# Shaping a minibinder to a halobacterial enolase

The target was enolase, a glycolytic enzyme, from Halobacteria; the sequence may represent a single domain.

Target: MDDHKPGGDREDAIHSEFPELYEELNSLPVTVEAVSFDGRRIETEHRTFERTIIRVRGQGVTGFGEDVTRSREAHERLREEGLALPTGDWTIGTFSDALDADSNILTQTAPRDAPEYLRWAIESAVLDLALKQSGRSLASVLDSTYEPMAFVVSLQLGDSQHIRPVNRFLDADSDIEFKIDVPDTPSDELLSALSDTGAVRILDLKAQYGSDVGAPTDPDLYRQLFETFPDALIEDPAVTDTTRPVLDEYADRVSWDAPITGVESIRNLPWEPTALNIKPCRSGTLESLCRILEYGLQHDLELYGGGMFELDAGRAHSQALASLFYPNGPNDLAPPAYHTYQADKSYPSSPLEPPAQPTGIGWYSR

Starting 70-residue minibinder: GSIIFDLFEKGDDIIENHPGDYDKGLDLYFEALFIYYNYNYEFDSPEDVERMKEYKERLKERLKEYEKQQ

Modelled complex:
């Protein structure tokens, strides 16, 4: 039985400030004249990922997006070959339809891992452009305001399983909160030490990726985590015959990340969710993102932002969305200063303040 | 050269040559590990893969020694 059916006796007017969020945006006019690209990487380090900033220009302004495709080859090909985006006068909706109608636009650069990432980069760049051409911000168009955005710091402790990085961040700012990847076979001492900080908001099991990545599928471990961290969300558990009884008992503190790609994926979860990690790039289109947000607001879900390690414009866009729709969530959208760890380093505090004069999506000042 | 191994080497230099700053040497080890784990860093050469394993084992020994000093 699907309990996620929208529009029961509780009318959307009570719980939805944005009952037709996409319809507020899809008629925005946009003029597209050109596209260009910039590479991004962490300048001083070897790493396995690279990003591309997509710049869409028209009428003297530029909209920005960020492609988080994992393949370095896909980024190089994109920058070398470019994209033949539909030019001319569109609306957000008709531009999106044009991308659907000509599948060749995206397939020449489609990465093996996730074609939706490039799609989101393009659609967010065009949305950013449309808003700037009208001289408005996303908040203004929606008759809303950007609120200061709370965030958590995401950490992998790895097989060292040592609390020291957590303690060093807390030494820098005692108000920092964390999303911790649960290590393989965590010790009781580690879990107790983490719980004693009072700073862990999310424990990520990473068990929805269908591989041996992530924490063990162990009902005793799951119960220990729920009981040791009574105020934390437990993200992306494996749902099996042996874990389901524990998950059913604590269902209101389970959150979902990896499965969430569109509103249908929410309806296909094993039970009605209470919390979702919103990653815009995973939705691909602006319409799909809007439908996810509408569902979450209508069903009074606990929403929080996440990402795919955006280095630039993509992070700012996700922060803007969190600022509009879930500013107090445990948003996994810390500023780039948290991409490095150094003792005695100063870090920006949570929450992050919105820009003073936002235009476009609103948090990327370019 | 890898920034990860540069950080481990600086940590070792502090621990071995400035033992009153043992804690600062450990901070450099954890800075290297932060990069390694949180960026999903991968080494191409078998030599570097083995070096990484050696530093992880050395960290266990250095943590035991640090705890004795406390």
């Amino acid at each position: 039985m699907d309990d996620h059916k929208p529009g029961g006796d509780r009318e959307d007017a009570i719980h939805s400030e944005f009952p037709e969020l996409y319809e507020e945006l899809n008629s925005l006019p946009v003029t597209v004249e050109a596209v260009s690209f910039d590479g991004r990487r962490i300048e001083t380090e070897h790493r396995t990922f690279e990003r591309t900033i997509i710049r869409v220009r028209g009428q003297g302004v530029t909209g920005f997006g960020e492609d988080v495709t994992r393949s370095r080859e896909a980024h190089e090909r994109l920058r070398e070959e470019g994209l033949a985006l539909p030019t001319g006068d569109w609306t957000i909706g008709t531009f999106s339809d044009a991308l659907d109608a000509d599948s060749n636009i995206l397939t020449q650069t489609a990465p093996r891992d996730a074609p939706e990432y490039l799609r989101w980069a393009i659609e967010s760049a065009v949305l950013d452009l449309a808003l700037k051409q009208s001289g408005r911000s996303l908040a203004s168009v929606l008759d809303s305001t950007y609120e200061p955005m709370a965030f958590v710091v995401s950490l992998q402790l790895g097989d060292s399983q040592h609390i020291r990085p957590v303690n060093r961040f807390l030494d820098a700012d005692s108000d920092i909160e964390f999303k911790i990847d649960v290590p393989d076979t965590p010790s009781d001492e580690l879990l107790s030490a983490l719980s004693d900080t009072g700073a862990v908001r999310i424990l990520d099991l990473k068990a929805q990726y269908g591989s041996d990545v992530g924490a063990p599928t162990d009902p005793d471990l799951y119960r220990q985590l729920f009981e040791t961290f009574p105020d934390a969300l437990i993200e992306d558990p494996a749902v099996t015959d042996t874990t389901r009884p524990v998950l059913d008992e604590y269902a209101d503190r389970v959150s979902w990340d990896a499965p969430i790609t569109g509103v249908e994926s929410i309806r296909n979860l094993p039970w009605e969710p209470t919390a979702l990690n919103i990653k815009p790039c995973r939705s691909g289109t602006l319409e799909s993102l809007c439908r996810i947000l509408e569902y979450g607001l209508q069903h009074d879900l606990e929403l929080y932002g996440g990402g795919m390690f955006e280095l630039d414009a993509g992070r700012a866009h996700s922060q803007a969305l969190a600022s509009l729709f879930y500013p107090n969530g445990p948003n996994d959208l810390a500023p780039p200063a948290y991409h490095t760890y150094q003792a005695d380093k100063s870090y920006p505090s949570s929450p992050l303040e919105p820009p003073a004069q936002p235009t476009g999506i609103g948090w990327y000042s370019r | 050269g890898s920034i990860i191994f540069d950080l481990f080497e600086k940590g070792d230099d502090i621990i071995e040559n400035h033992p009153g700053d043992y804690d600062k040497g450990l901070d450099l080890y954890f800075e290297a590990l932060f990069i390694y784990y949180n960026y999903n860093y991968e080494f191409d050469s078998p030599e570097d893969v083995e070096r990484m394993k050696e530093y992880k084992e050395r960290l266990k020994e250095r943590l035991k020694e640090y705890e004795k000093q406390q």

The site combined charged enolase residues (Asp159, Arg164, Arg168) with nonpolar patches around Leu155, Phe169 and Tyr341 and around Ile42, Phe49 and Phe309. The binder's second helix and following loop lay across them. All structures and binding outcomes here were computed, and none was measured in an assay.

## Candidate 1

Gly1→Met, Phe34→Met and Lys56→Gln were predicted to boost binding, giving the best design so far. Met34 kept the aromatic ring's contacts with the target's Leu155, Phe169, Thr340 and Tyr341, while Met1 grazed target Thr44 and Glu45. Gln56 replaced a salt bridge to enolase Asp159 with simple packing. No mutation could be credited alone.

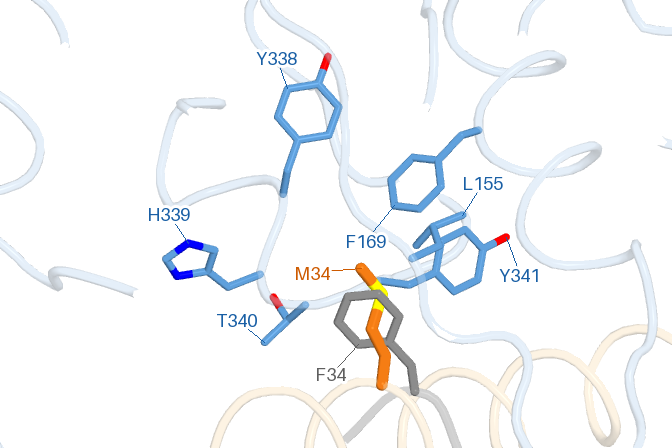
Phe34→Met near the target's Leu155, Phe169 and Tyr341, with the old side chain gray, the new orange and target residues blue. Only one of the repeated predictions is pictured each time, with dashes for its possible hydrogen bonds; the text follows the consensus of the predictions, so the two can differ.

## Candidate 2

Phe30→Lys, Tyr37→Lys, Tyr41→Phe and Asp44→Leu sharply diminished predicted binding, and no reliable pose emerged. Phe30 had rested on the target's Arg164 and Pro165, and Tyr37 on its Gln156 and Gly158. Replacing those rings with positive charges probably mattered more than changing the loosely engaged positions 41 and 44.

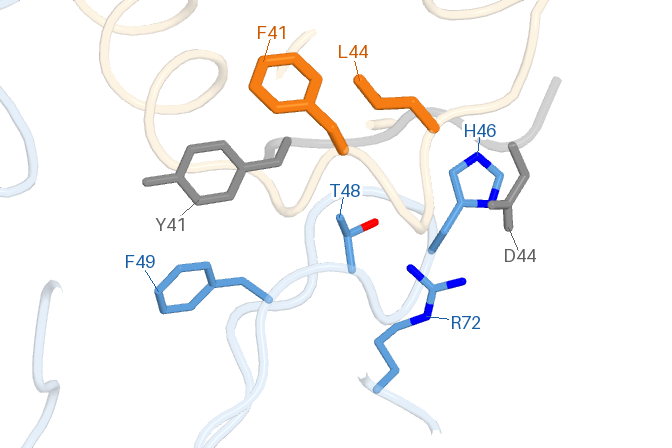
Tyr41→Phe and Asp44→Leu, superimposed on the earlier pose, near target His46 and Phe49.

## Candidate 3

With Leu26→Lys and Tyr39→Phe, predicted binding fell steeply and the binder docked differently. Lys26 lost leucine's contact with enolase Arg164, plausibly through charge repulsion. Phe39, lacking the hydroxyl, made no hydrogen bond to target His339 and moved from the target's Phe49 patch to its Phe169 patch.

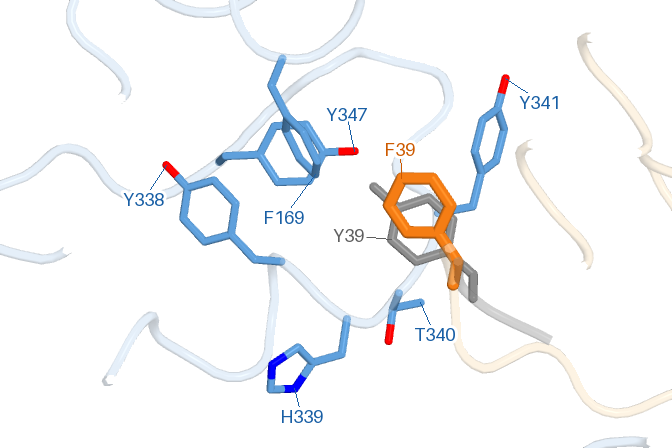
Tyr39→Phe near target Phe169, His339 and Tyr341, with the old binder superimposed on the new pose.

## Candidate 4

Asp23→Glu, Phe43→Arg and Glu67→Trp were predicted to diminish binding greatly. Glu23 formed a salt bridge with the target's Arg164 but lacked aspartate's backbone hydrogen bond. Trp67 traded a hydrogen bond to target His162 for packing, and Arg43 found no lasting partner. The lost hydrogen bonds may have contributed.

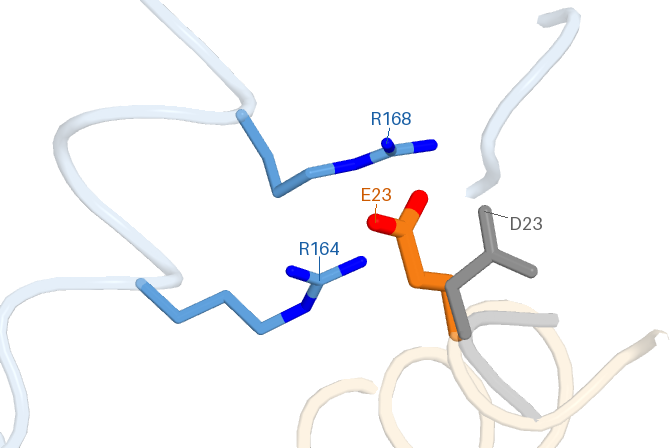
Asp23→Glu beside target Arg164 and Arg168.

## Candidate 5

A predicted boost followed Asn40→Arg and Asp44→Trp, and this became the best design so far. Asp44 had only brushed enolase His46, whereas Trp44 lay against enolase Thr44; Arg40 made no stable contact. The pose shifted, settling binder Phe43 onto the target's Arg47, Thr48 and Phe49, which may explain the gain.

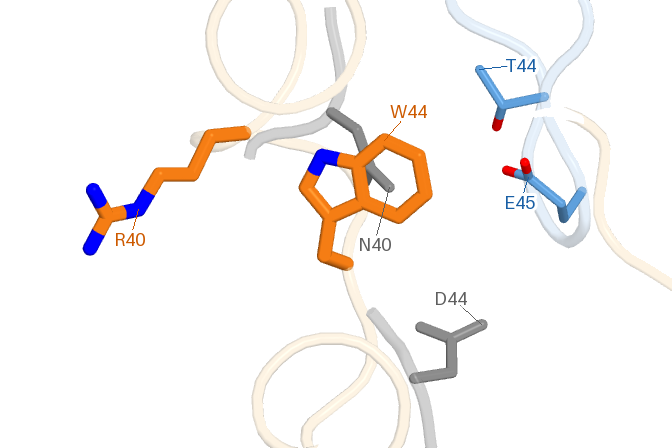
Asp44→Trp and Asn40→Arg near target Thr44 and Glu45, with the old binder superimposed on the new pose.

## Candidate 6

Ser2→Tyr, Asp27→Val and Phe43→Val greatly diminished predicted binding, leaving the pose uncertain. Valine could not reproduce Asp27's salt bridges to target Arg164 and Arg168, and was probably too small to replace Phe43's ring. Ser2 had hydrogen-bonded to target Glu45.

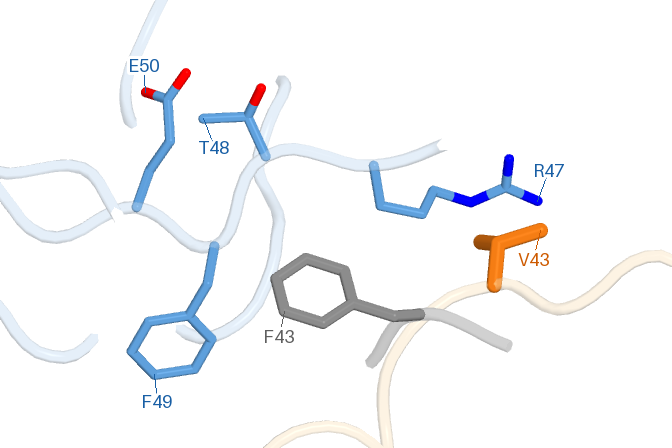
Phe43→Val, superimposed on the earlier pose, near target Arg47, Thr48 and Phe49.

## Candidate 7

Combining Asp23→Gln, Glu42→Leu and Leu63→Ile brought a large predicted loss of binding. Neutral Gln23 gave up both the salt bridge and the backbone hydrogen bond to enolase Arg164. Leu42 left target Arg70 for target Phe49, possibly displacing binder Phe43, which lost that contact. Ile63 stayed on target His162.

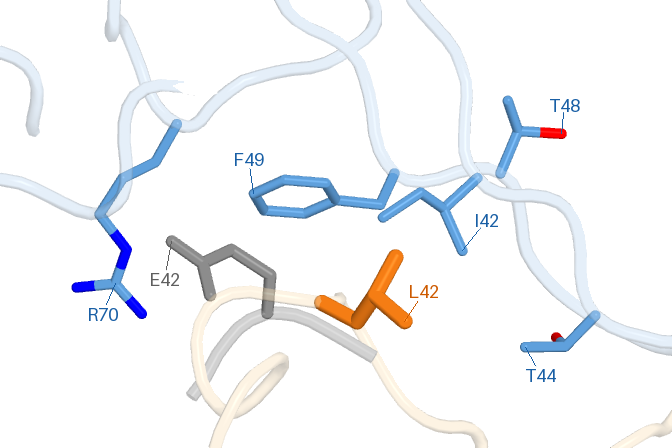
Glu42→Leu near target Phe49 and Arg70.

## Candidate 8

Asn38→Tyr, Glu42→Tyr, Gln56→Asn and Glu67→Tyr were predicted to diminish binding severely. Positions 38, 56 and 67 still touched the target but lost hydrogen bonds to its His339 backbone, Asp159 backbone and His162, respectively. Tyr42 spread onto target Phe49 and Phe309, while binder Tyr39 lost the latter. Extra aromatic surface apparently could not compensate.

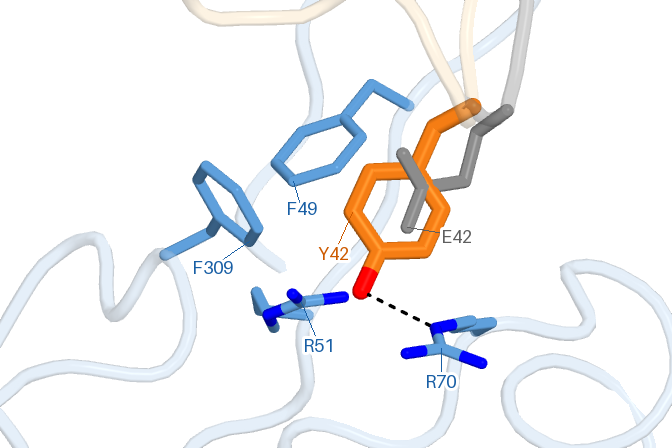
Glu42→Tyr among target Phe49, Arg70 and Phe309.

## Candidate 9

Met34→Ile and Asp48→Thr left predicted binding essentially unchanged, and neither was kept. The shorter, branched Ile34 held target Phe169 and Thr340 but no longer reached Leu155 or Tyr341, suggesting some latitude in this patch. Position 48 lost only a glancing contact with enolase His46.

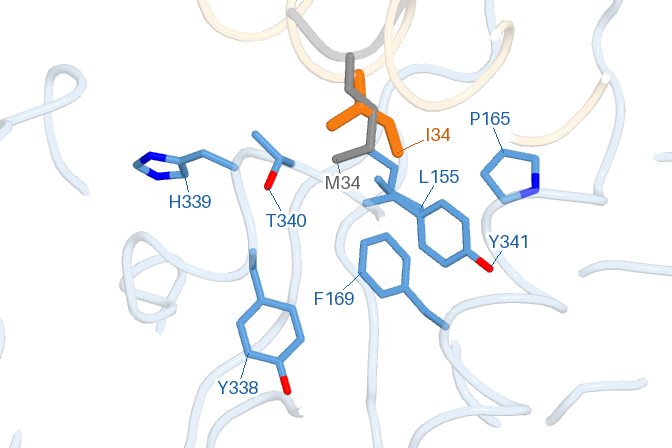
Met34→Ile near target Leu155, Phe169, Thr340 and Tyr341.

## Candidate 10

After Leu26→Arg, Asp27→Glu, Gln56→Trp and Lys60→Ile, predicted binding dropped sharply, with no dependable pose. Arg26 would have set a positive charge against the target's Arg164, and the longer Glu27 may have fitted the neighbouring salt bridges poorly. Gln56 and Lys60 had both contacted target Asp159.

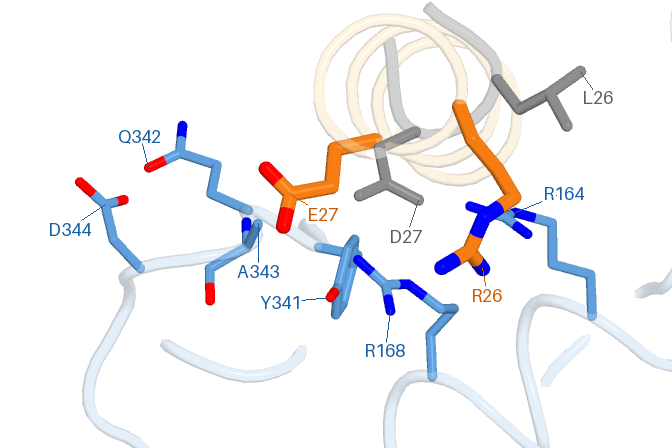
Asp27→Glu and Leu26→Arg, superimposed on the earlier pose, near target Arg164 and Arg168.

## Candidate 11

Gln56→Glu and Leu59→Tyr neither boosted nor diminished predicted binding appreciably, and were dropped. Glu56 replaced a hydrogen bond with a like charge near enolase Asp159, while Tyr59 rested more fully on enolase Ser160 than leucine had. The effects may have cancelled.

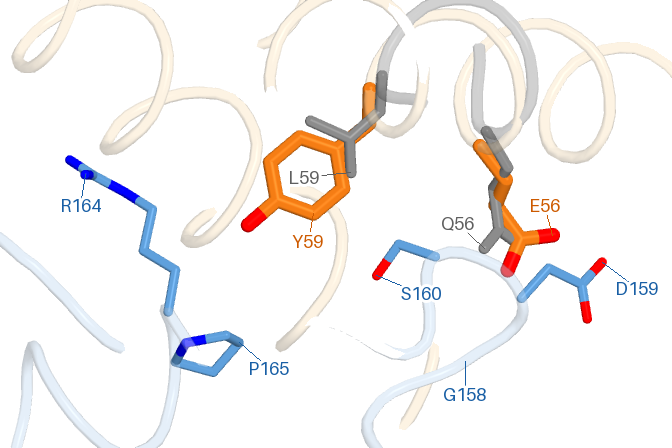
Gln56→Glu and Leu59→Tyr near target Asp159 and Ser160.

## Candidate 12

Asp27→Gly, Asn38→Arg, Tyr39→Asn and Glu67→Lys diminished predicted binding drastically, and the binder could not be placed with confidence. The mutations removed the carboxylate serving target Arg164 and Arg168, the ring covering target Ile42, Phe49 and Phe309, and hydrogen-bond partners for target His339 and His162. Glycine may also have weakened the helix.

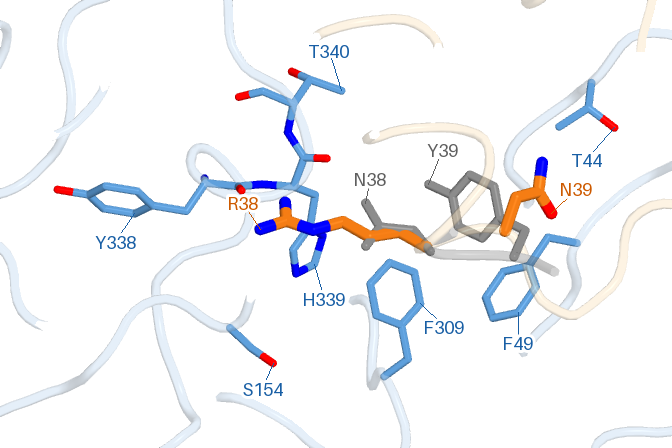
Asn38→Arg and Tyr39→Asn, superimposed on the earlier pose, near target Phe49, Phe309 and His339.

## Candidate 13

Leu26→Tyr, Phe30→Tyr, Glu31→Asp and Glu42→Asp produced a steep predicted decline in binding and no trustworthy pose. Though mostly conservative, they may have crowded the target's Arg164 and Pro165 while shortening side chains that had reached its Gln342 and Arg70. The cause remained unresolved.

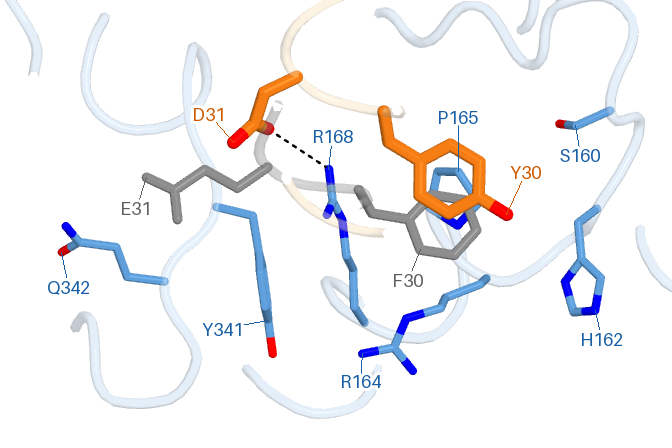
Phe30→Tyr and Glu31→Asp near target Arg164, Pro165 and Gln342.

## Candidate 14

Ser2→Ile, Ile3→Ser, Tyr39→Phe and Glu67→Asp were predicted to boost binding and became the best design so far. Ile2 lay against enolase Ile42 and formed a backbone-to-backbone hydrogen bond with enolase Glu43, while Ser3 took over the bond to enolase Glu45. Asp67 retained the bond to target His162. Phe39 kept tyrosine's nonpolar contacts, suggesting that candidate 3 had suffered from Lys26, or that the hydroxyl mattered only in the earlier pose.

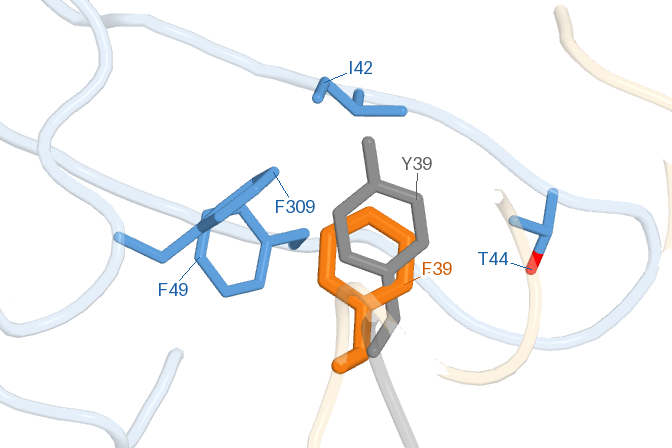
Tyr39→Phe among target Ile42, Phe49 and Phe309.

## Candidate 15

Predicted binding diminished with Ile2→Tyr, Phe5→Ile and Leu63→Asn, so they were discarded. Tyr2 preserved isoleucine's contacts and reached target Thr340, which binder Ile35 no longer touched. Ile5 gained a backbone hydrogen bond to target Glu45, and Asn63 remained on target His162. These contacts did not clearly explain the decline.

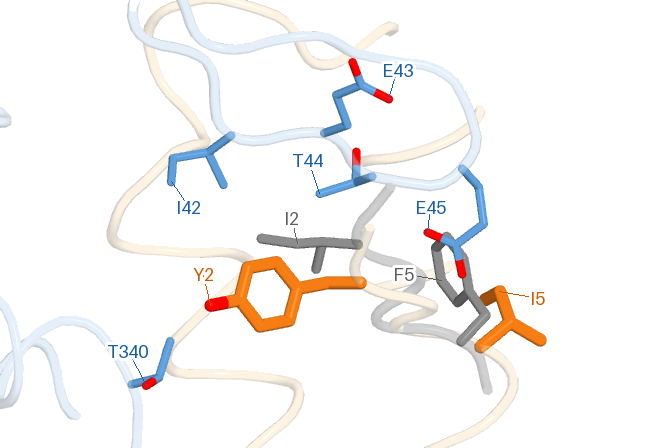
Ile2→Tyr and Phe5→Ile near target Ile42, Glu45 and Thr340.

## What the predictions favored

Candidate 14, which also carried the mutations of candidates 1 and 5, was the best overall, with a confidently modelled interface and far stronger predicted binding than the start.

Final design: MISIFDLFEKGDDIIENHPGDYDKGLDLYFEALMIYYNFRYEFWSPEDVERMKEYQERLKERLKEYDKQQ

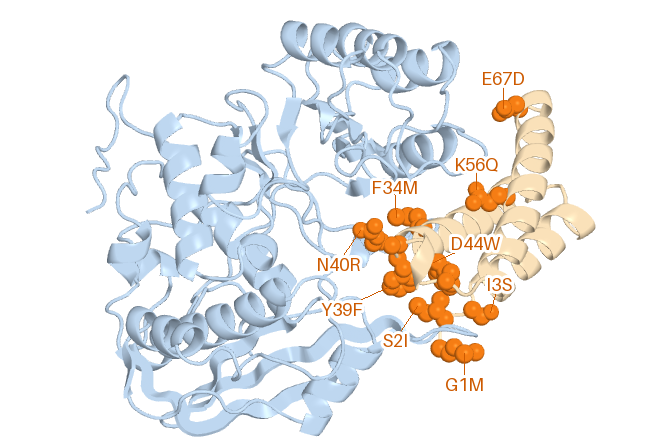
The final complex, with the target pale blue, the binder pale orange and side chains differing from the start as orange spheres.

The predictions favored aspartates at binder positions 23 and 27 against the target's Arg164 and Arg168, with leucine at 26. Nonpolar side chains suited its hydrophobic patches: binder Phe30 and Met34 against target Phe169, and binder Ile2, Phe39, Phe43 and Trp44 along target residues 42–49. Binder Ser3, Glu31, Asn38, Gln56 and Asp67 supplied hydrogen bonds, and Glu42 paired with target Arg70.

Because mutations came in groups, individual preferences remained inferences. The predictions argued against positive charges facing enolase Arg164, replacing the binder's aspartates at 23 and 27, stripping its rings at 30, 39 or 43, and trading hydrogen bonds for bulk.